Design review of a minibinder against a TACK group polymerase nucleotidyl transferase domain-containing protein

This site asked a small binder to match three kinds of chemistry at once: an aromatic patch, acidic side chains on strands and loops, and a helix that mixed basic residues with nonpolar ones. The target was a polymerase nucleotidyl transferase domain-containing protein from the TACK group, possibly represented by a single domain.

Target sequence: MKHGKRALEHLGNYREVSKRVKKMVRESWKDAEVYVFGSVVEGRVTAGSDIDILVVADGVTREDAIKMRARVAKDTDAPIELHVASRKEYENWYRRFAGRLEEVP

The starting design was a minibinder of 66 residues that met the site with two helices.

Starting sequence: MKEKEIFELYFEERKKVRKVIREEFLEELEKAEKEGDPEFDMEIKEKIAEKYLDYDLEILKVLFKL

Here is the predicted structure of the unmutated complex.
Amino acid sequence: MKHGKRALEHLGNYREVSKRVKKMVRESWKDAEVYVFGSVVEGRVTAGSDIDILVVADGVTREDAIKMRARVAKDTDAPIELHVASRKEYENWYRRFAGRLEEVP
Amino acid sequence: MKEKEIFELYFEERKKVRKVIREEFLEELEKAEKEGDPEFDMEIKEKIAEKYLDYDLEILKVLFKL
């Protein structure tokens, strides 16, 4: 409904959106690294695009991941695709194949 | 299938699953938005997150034979 215009605004502001997500993530997982990748970083944004945000943190349980996804969704209507990965998954998978990973400051 | 191709298929399938889950919970999301009850809103978002992780596991089983 009104969210189509807001989705495009969020895609254009993906760096600010990702900084907000990193702040939330760091409150729970102090040492987490946060990256953005995918179409927004590569400049290929379309109407159906997401903001792909990768959180690298060890020791995150399934329940922790559920709660963080819900918290992010409650905080913003930005079209975020949240990926939570261990250090090993990051090194073996995302770092090798995700393309450009832009670290969130 | 090579790892890079599997990685790309994995993310493509995740995007499709996101649409399916949003459709599944559309009525509950509309209700949560209209009523403004923060506990109900959080409950629905947690259910969506849990469902998403369930589908993510199913994608992995298909692509990696886990």
């Amino acid at each position: 409904m009104k969210h189509g215009k807001r989705a495009l605004e969020h895609l254009g502001n993906y760096r600010e959106v990702s900084k907000r997500v990193k702040k939330m993530v760091r409150e729970s997982w102090k040492d987490a690294e946060v990256y953005v990748f995918g179409s927004v970083v590569e400049g290929r944004v379309t109407a159906g695009s997401d903001i792909d945000i990768l959180v690298v943190a060890d020791g995150v349980t399934r329940e922790d991941a559920i709660k963080m996804r819900a918290r992010v969704a409650k905080d913003t209507d930005a079209p975020i695709e949240l990926h939570v990965a261990s250090r090993k998954e990051y090194e073996n998978w995302y770092r090798r194949f995700a393309g450009r990973l832009e670290e969130v400051p | 299938m090579k790892e890079k191709e599997i990685f790309e298929l994995y993310f493509e399938e995740r995007k499709k699953v996101r649409k399916v889950i949003r459709e599944e919970f559309l009525e509950e999301l509309e209700k949560a938005e209209k009523e403004g009850d923060p506990e109900f809103d959080m409950e629905i978002k947690e259910k969506i997150a849990e469902k998403y992780l369930d589908y993510d596991l199913e994608i992995l089983k298909v692509l990696f034979k886990l």

All structures and effects on binding described here were computational predictions, and none was measured. Each step was made on the baseline, meaning the best design so far, and its mutations were carried forward only if they improved on it.

Step 1 made A49I in the binder's second helix, where Ala49 rested against the target's Ile66 and Arg69. Once it was made, the predicted interaction was severely undermined. The variant could not be placed reliably, perhaps because a branched side chain needed more room than the facing helices allowed.

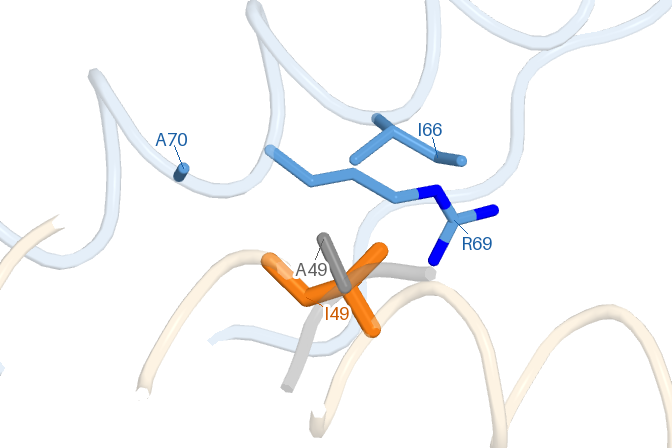
A49I beside target Ile66, Arg69 and Ala70, with the old side chain in gray, the new one in orange and target residues in blue. The close-ups each come from a single predicted structure, whose polar contacts are dashed; the text goes by what most predictions agree on, which may be fewer bonds.

Step 2 made E33Q in the first helix, at a glutamate with no lasting target contact. The variant's predicted affinity seemed about the same as the baseline's. Gln33 also stayed free of the target, so removing this charge probably mattered little.

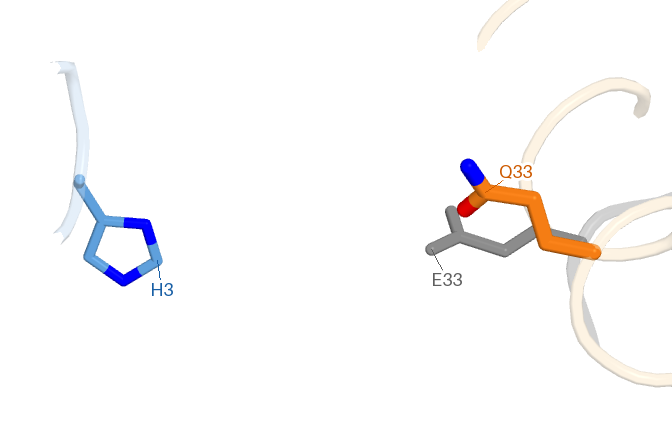
E33Q shown with the target's His3.

Step 3 combined R14Y and K45E. Arg14, on the first helix, formed a salt bridge with the target's Glu81 and hydrogen bonds to His83 and the Leu82 backbone. Lys45, on the second, lay across target Ala70, Ala73 and Lys74. Carrying both mutations, the binder was impaired in modelled binding. No dependable pose emerged, and the pair alone could not show which mutation was responsible.

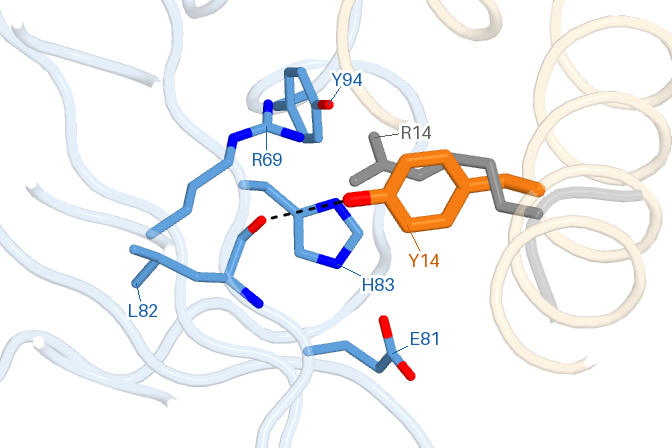
R14Y among target Arg69, Glu81, Leu82, His83 and Tyr94.

Step 4 paired E33K, away from the interface, with K45R, at the lysine lying on target Ala70, Ala73 and Lys74. The pair was predicted to favor complex formation and entered the baseline. Arg45 kept those contacts and added a hydrogen bond to the Ala73 backbone, while Lys33 made no steady contact. The guanidinium group's reach was a plausible cause, although K45R was never tested alone.

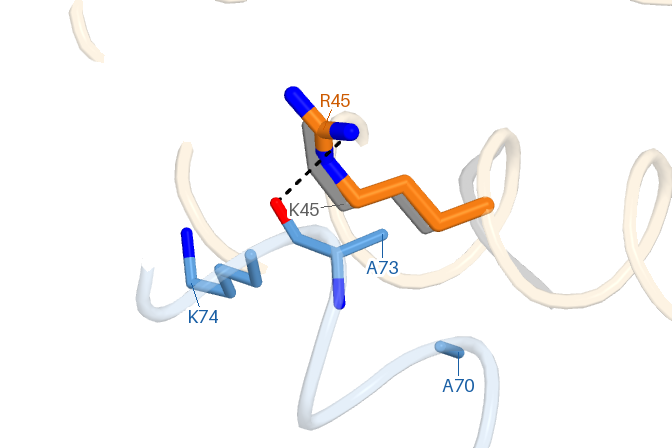
K45R against target Ala70, Ala73 and Lys74.

Step 5 made K15I at a first-helix lysine that had no stable partner on the target. With this mutation, the computed interaction was weakened. Ile15 found no partner either, and the neighboring Arg14 lost its hydrogen bond to target Leu82 and its packing against His83. The cost may therefore have been indirect, or may have reflected the removal of positive charge near an acidic surface.

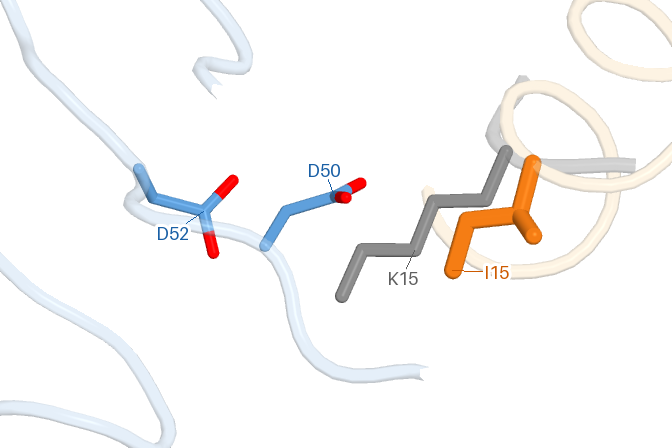
K15I shown with target Asp50 and Asp52.

Step 6 introduced R18K and M42E. The binder's Arg18 was paired with target Glu81, and its Met42 leaned on target Ala70, Arg71 and Lys74. Predicted affinity appeared far lower than the baseline's, and no reliable pose was found. A shorter basic side chain and the loss of methionine's nonpolar packing were both possible causes.

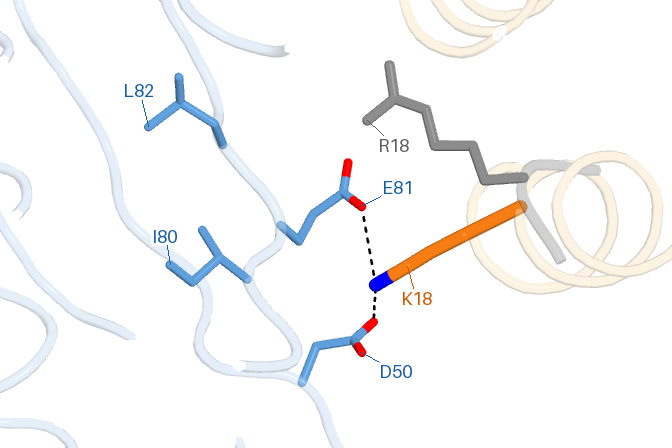
R18K near target Asp50, Ile80, Glu81 and Leu82.

Step 7 made F7V in the first helix, where Phe7 nestled among the target's Trp93, Tyr94, Phe97 and Ala98. Carrying it, the binder was greatly impaired in predicted binding. Its placement became uncertain, presumably because valine was too short to cover the aromatic patch.

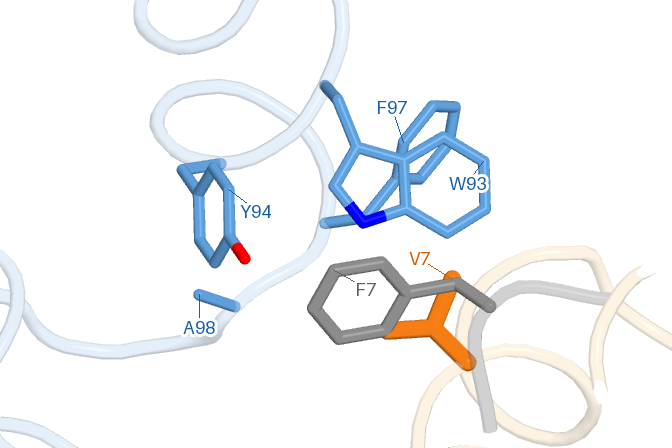
F7V facing target Trp93, Tyr94, Phe97 and Ala98.

Step 8 tried F7M at the same phenylalanine in the aromatic patch. By the prediction, it likely disfavored complex formation, though less than valine had. Met7 still reached target Trp93 and Phe97 but missed Tyr94 and Ala98, and the binder's Ile6 lost touch with Trp93. A flexible nonpolar chain seemed to replace only part of the ring's broad surface.

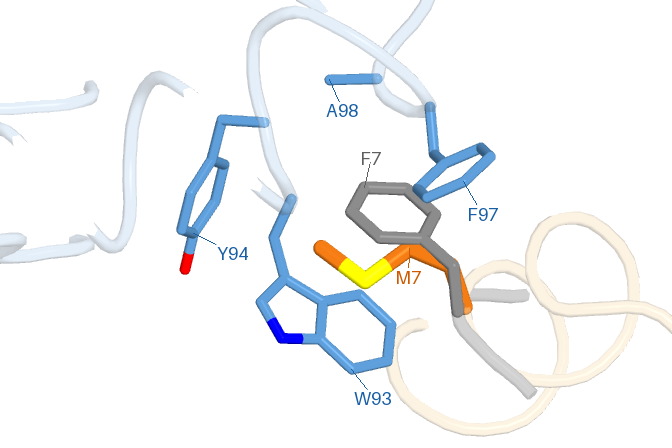
F7M facing target Trp93, Tyr94, Phe97 and Ala98.

Step 9 made R14Y alone, at the arginine that engaged target Glu81, Leu82 and His83. Once it was made, the modelled interaction was undermined. Tyr14 lay against His83 and hydrogen-bonded to target Arg69, while the binder's Arg22 picked up Glu81. These contacts apparently could not replace the arginine's combination of charge and hydrogen bonding.

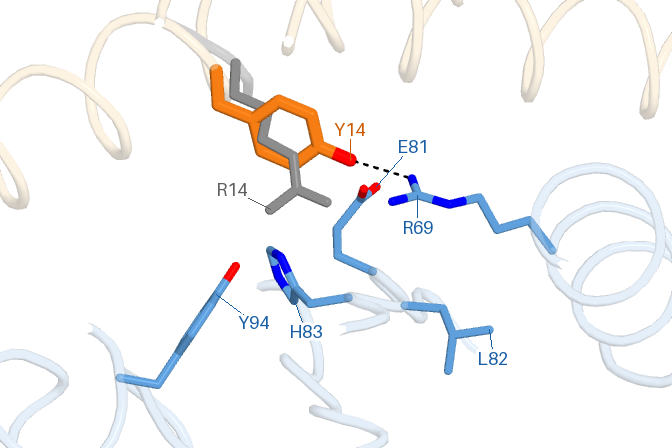
R14Y shown with target Arg69, Glu81, Leu82, His83 and Tyr94.

Step 10 made Y52E in the second helix, where Tyr52 only grazed the target's Arg69. The variant's computed affinity was higher than the baseline's, and the mutation was kept. Glu52 formed a salt bridge with Arg69, and binder Arg22 gained one with target Glu81, although Arg14 lost its bond to target Leu82. An acid probably suited this basic stretch better than a loosely placed ring.

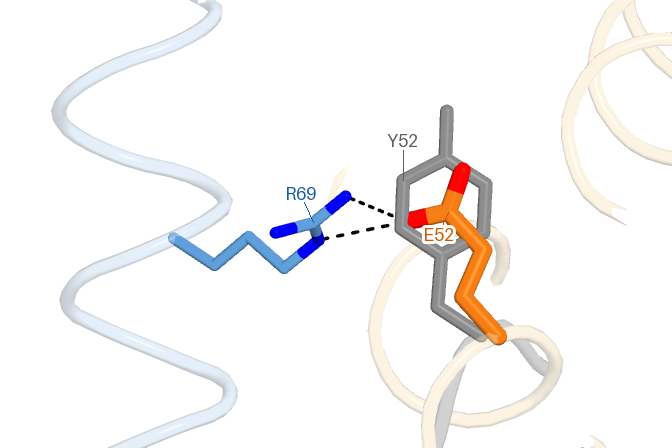
Y52E beside the target's Arg69.

Step 11 made I44V at a second-helix position without steady target contact. Carrying it, the binder was essentially unchanged in predicted binding, so the baseline stood. Val44 likewise stayed off the target. The bridge from binder Arg22 to target Glu81 disappeared, suggesting that it contributed little.

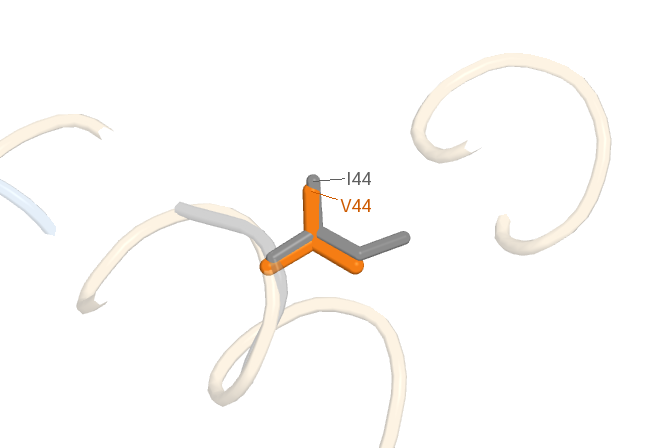
I44V, with no target residue close enough to be drawn.

Step 12 combined A49M and D54F in the second helix. Ala49 sat against target Ile66 and Arg69, and Asp54 formed a salt bridge with target Arg62. The pair was predicted to disfavor complex formation strongly and gave no trustworthy pose. Crowding at position 49 would have agreed with A49I, but removing the acid could also have contributed.

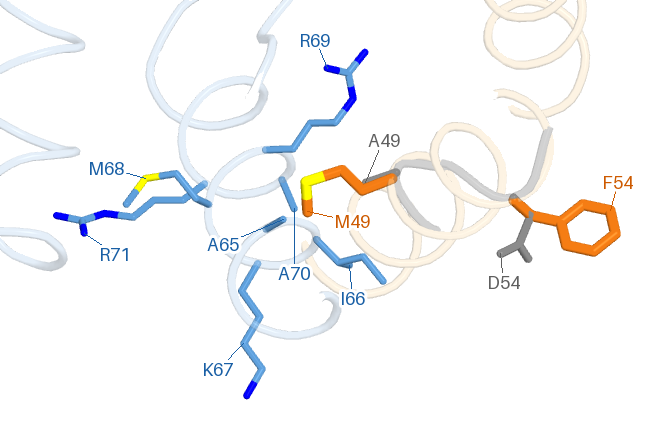
A49M and D54F, with the variant laid onto the earlier design's pose beside target Ala65 through Arg71.

Step 13 made F11L in the first helix, where Phe11 contacted the target's Phe37, His83 and Tyr94. Once it was made, the predicted interaction was strengthened, and the variant became the baseline. Leu11 merely brushed Phe37 and His83, but binder Arg14 regained its bond to the target's Leu82 backbone, and Lys15 paired with target Asp52. The smaller side chain may have let these polar neighbors settle. That explanation was incomplete, since other contacts were lost, including the bridge from binder Glu52 to target Arg69.

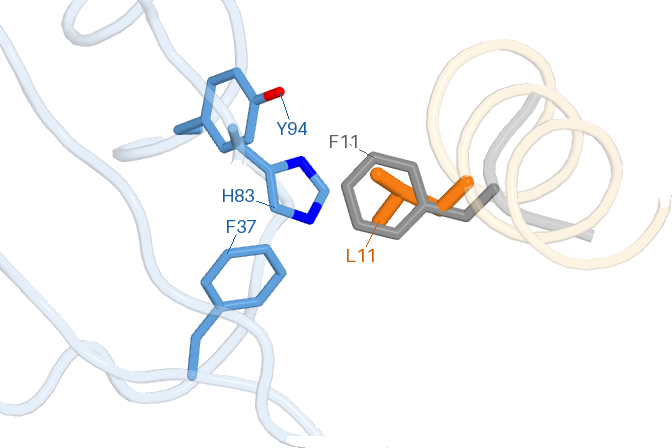
F11L beside target Phe37, His83 and Tyr94.

Step 14 brought together R22L, E46L and F64M. The binder's Arg22 skimmed target Ile80, Glu46 rested on target Ile66 and Ala70, and Phe64 met target Trp93. Predicted affinity rose above the baseline's, and all three were carried forward. Leu22 had no steady contact, Leu46 lay against target Lys67 and Ala70, and Met64 stayed on Trp93. Leucine may have suited the nonpolar surface around Ala70 better than glutamate, but no mutation could be credited separately.

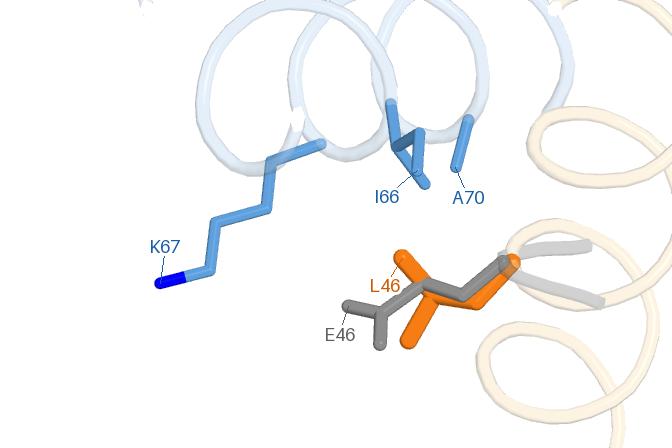
E46L against target Ile66, Lys67 and Ala70.

Step 15 made R14M. Arg14 by then bridged to target Glu81 and hydrogen-bonded to Leu82, His83 and Tyr94, despite lying near the like-charged target Arg69. Carrying the mutation, the binder was severely impaired in modelled binding. Met14 held no contact, the pose shifted, and binder Lys15 lost its salt bridges to target Asp52 and Glu81. Unlike tyrosine, methionine offered no side-chain hydrogen bond donor, which may explain its larger cost.

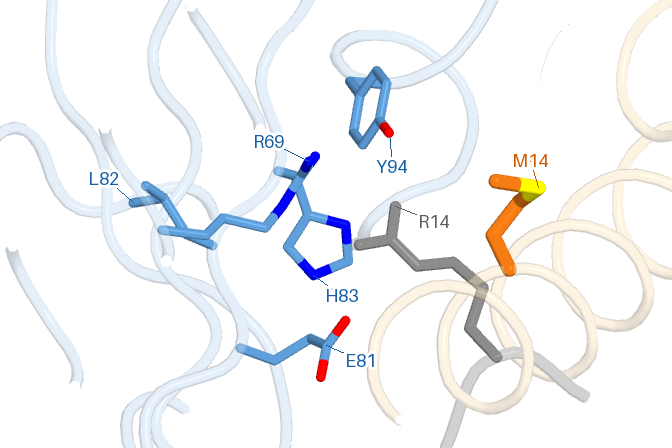
R14M among target Arg69, Glu81, Leu82, His83 and Tyr94.

Step 16 combined E3D, P38E and L57D. The binder's Glu3 touched target Trp93 and Phe97 and paired with Arg96, Pro38 lightly met target Lys74, and Leu57 had no regular partner. In the prediction, the set left complex formation largely unaffected, and it was not kept. Asp3 retained the aromatic contacts without the salt bridge, Glu38 bridged to Lys74, and Asp57 just reached target Arg62. Gains and losses may have cancelled.

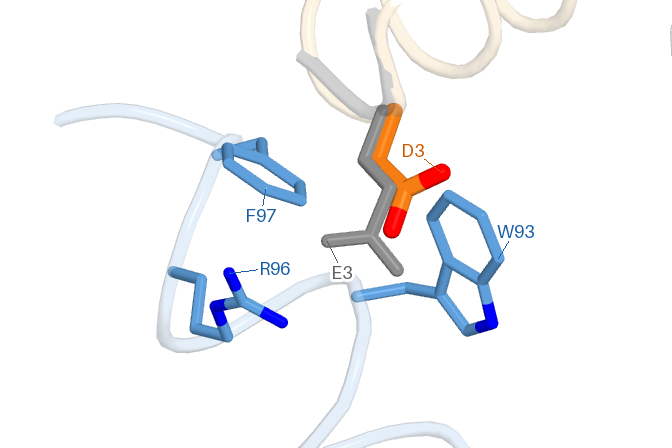
E3D near target Trp93, Arg96 and Phe97.

Step 17 paired E8F in the first helix with L57D in the second, at residues that both lacked steady target contact. Once they were made, the computed interaction was greatly undermined. Neither new side chain engaged the target, yet the pose moved, binder Glu50 and Leu53 lost their packing against target Arg62, and Arg14 lost its bond to target Tyr94. Direct contacts did not explain the shift. L57D had been tolerated in other company, which cast suspicion on E8F without isolating it.

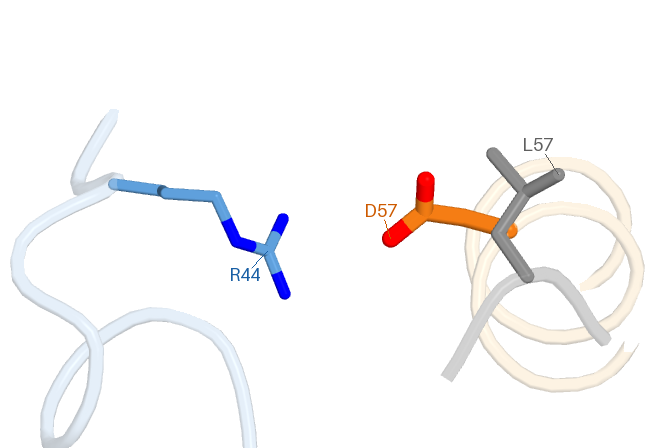
L57D shown with target Arg44, with the old binder laid onto the new pose.

Step 18 made A49V, E50F and E52D in the second helix. Ala49 fitted against target Ile66, Arg69 and Ala70, Glu50 touched Ile66 and bridged to target Arg62, and Glu52 grazed Arg69. The variant's predicted affinity seemed far below the baseline's, and its position on the target was unresolved. Added bulk at position 49 was again a suspect, alongside the loss of Glu50's charge.

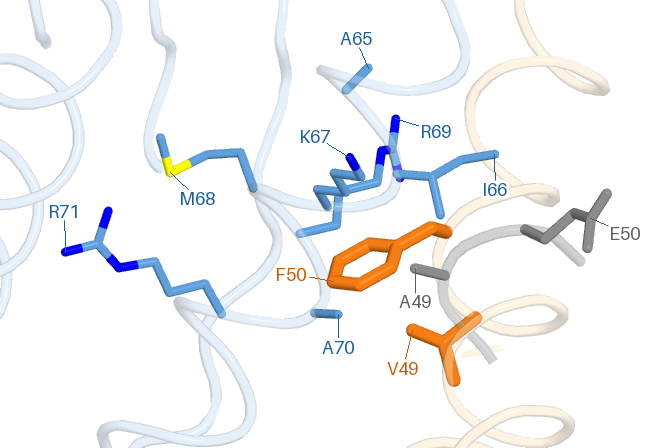
A49V and E50F, with the variant laid onto the earlier design's pose beside target Ala65 through Arg71.

The best design overall came from step 14 and carried F11L, R22L, E33K, K45R, E46L, Y52E and F64M. It was predicted to bind far better than the start, with a confidently modelled interface.

Final sequence: MKEKEIFELYLEERKKVRKVILEEFLEELEKAKKEGDPEFDMEIRLKIAEKELDYDLEILKVLMKL

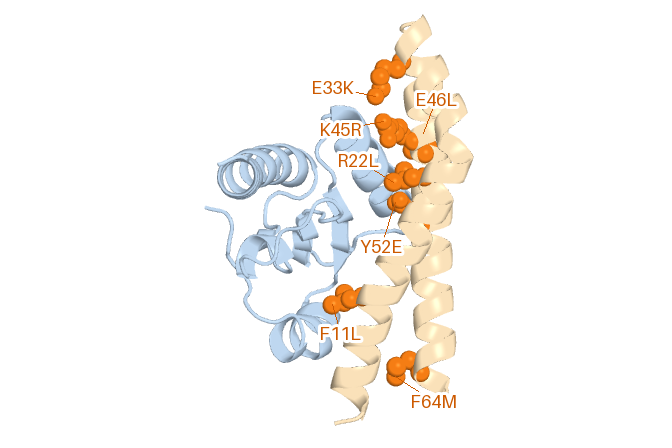
The whole final complex, with the target in pale blue, the binder in pale orange and side chains that differ from the start as orange spheres.

On the binder's first helix, the predictions favored an aromatic ring at position 7 to cover target Trp93, Tyr94 and Phe97, but leucine over phenylalanine at position 11. They favored arginine at position 14 to engage target Glu81, His83 and the Leu82 backbone, with binder Lys15 and Arg18 supplying more positive charge toward the target's acidic cluster of Asp50, Asp52 and Glu81.

On the second helix, they favored a small alanine at position 49 against target Ile66, Arg69 and Ala70, and glutamate over tyrosine at position 52. In the best model, binder Met42, Arg45, Leu46 and Leu53 lined the target helix, Glu50 and Asp54 paired with target Arg62, and Asp56 paired with target Arg69. The predictions argued against shrinking the binder's Phe7, removing the charge of Arg14 or Lys15, or enlarging Ala49. They also warned against assuming that a position without direct contacts was free to change.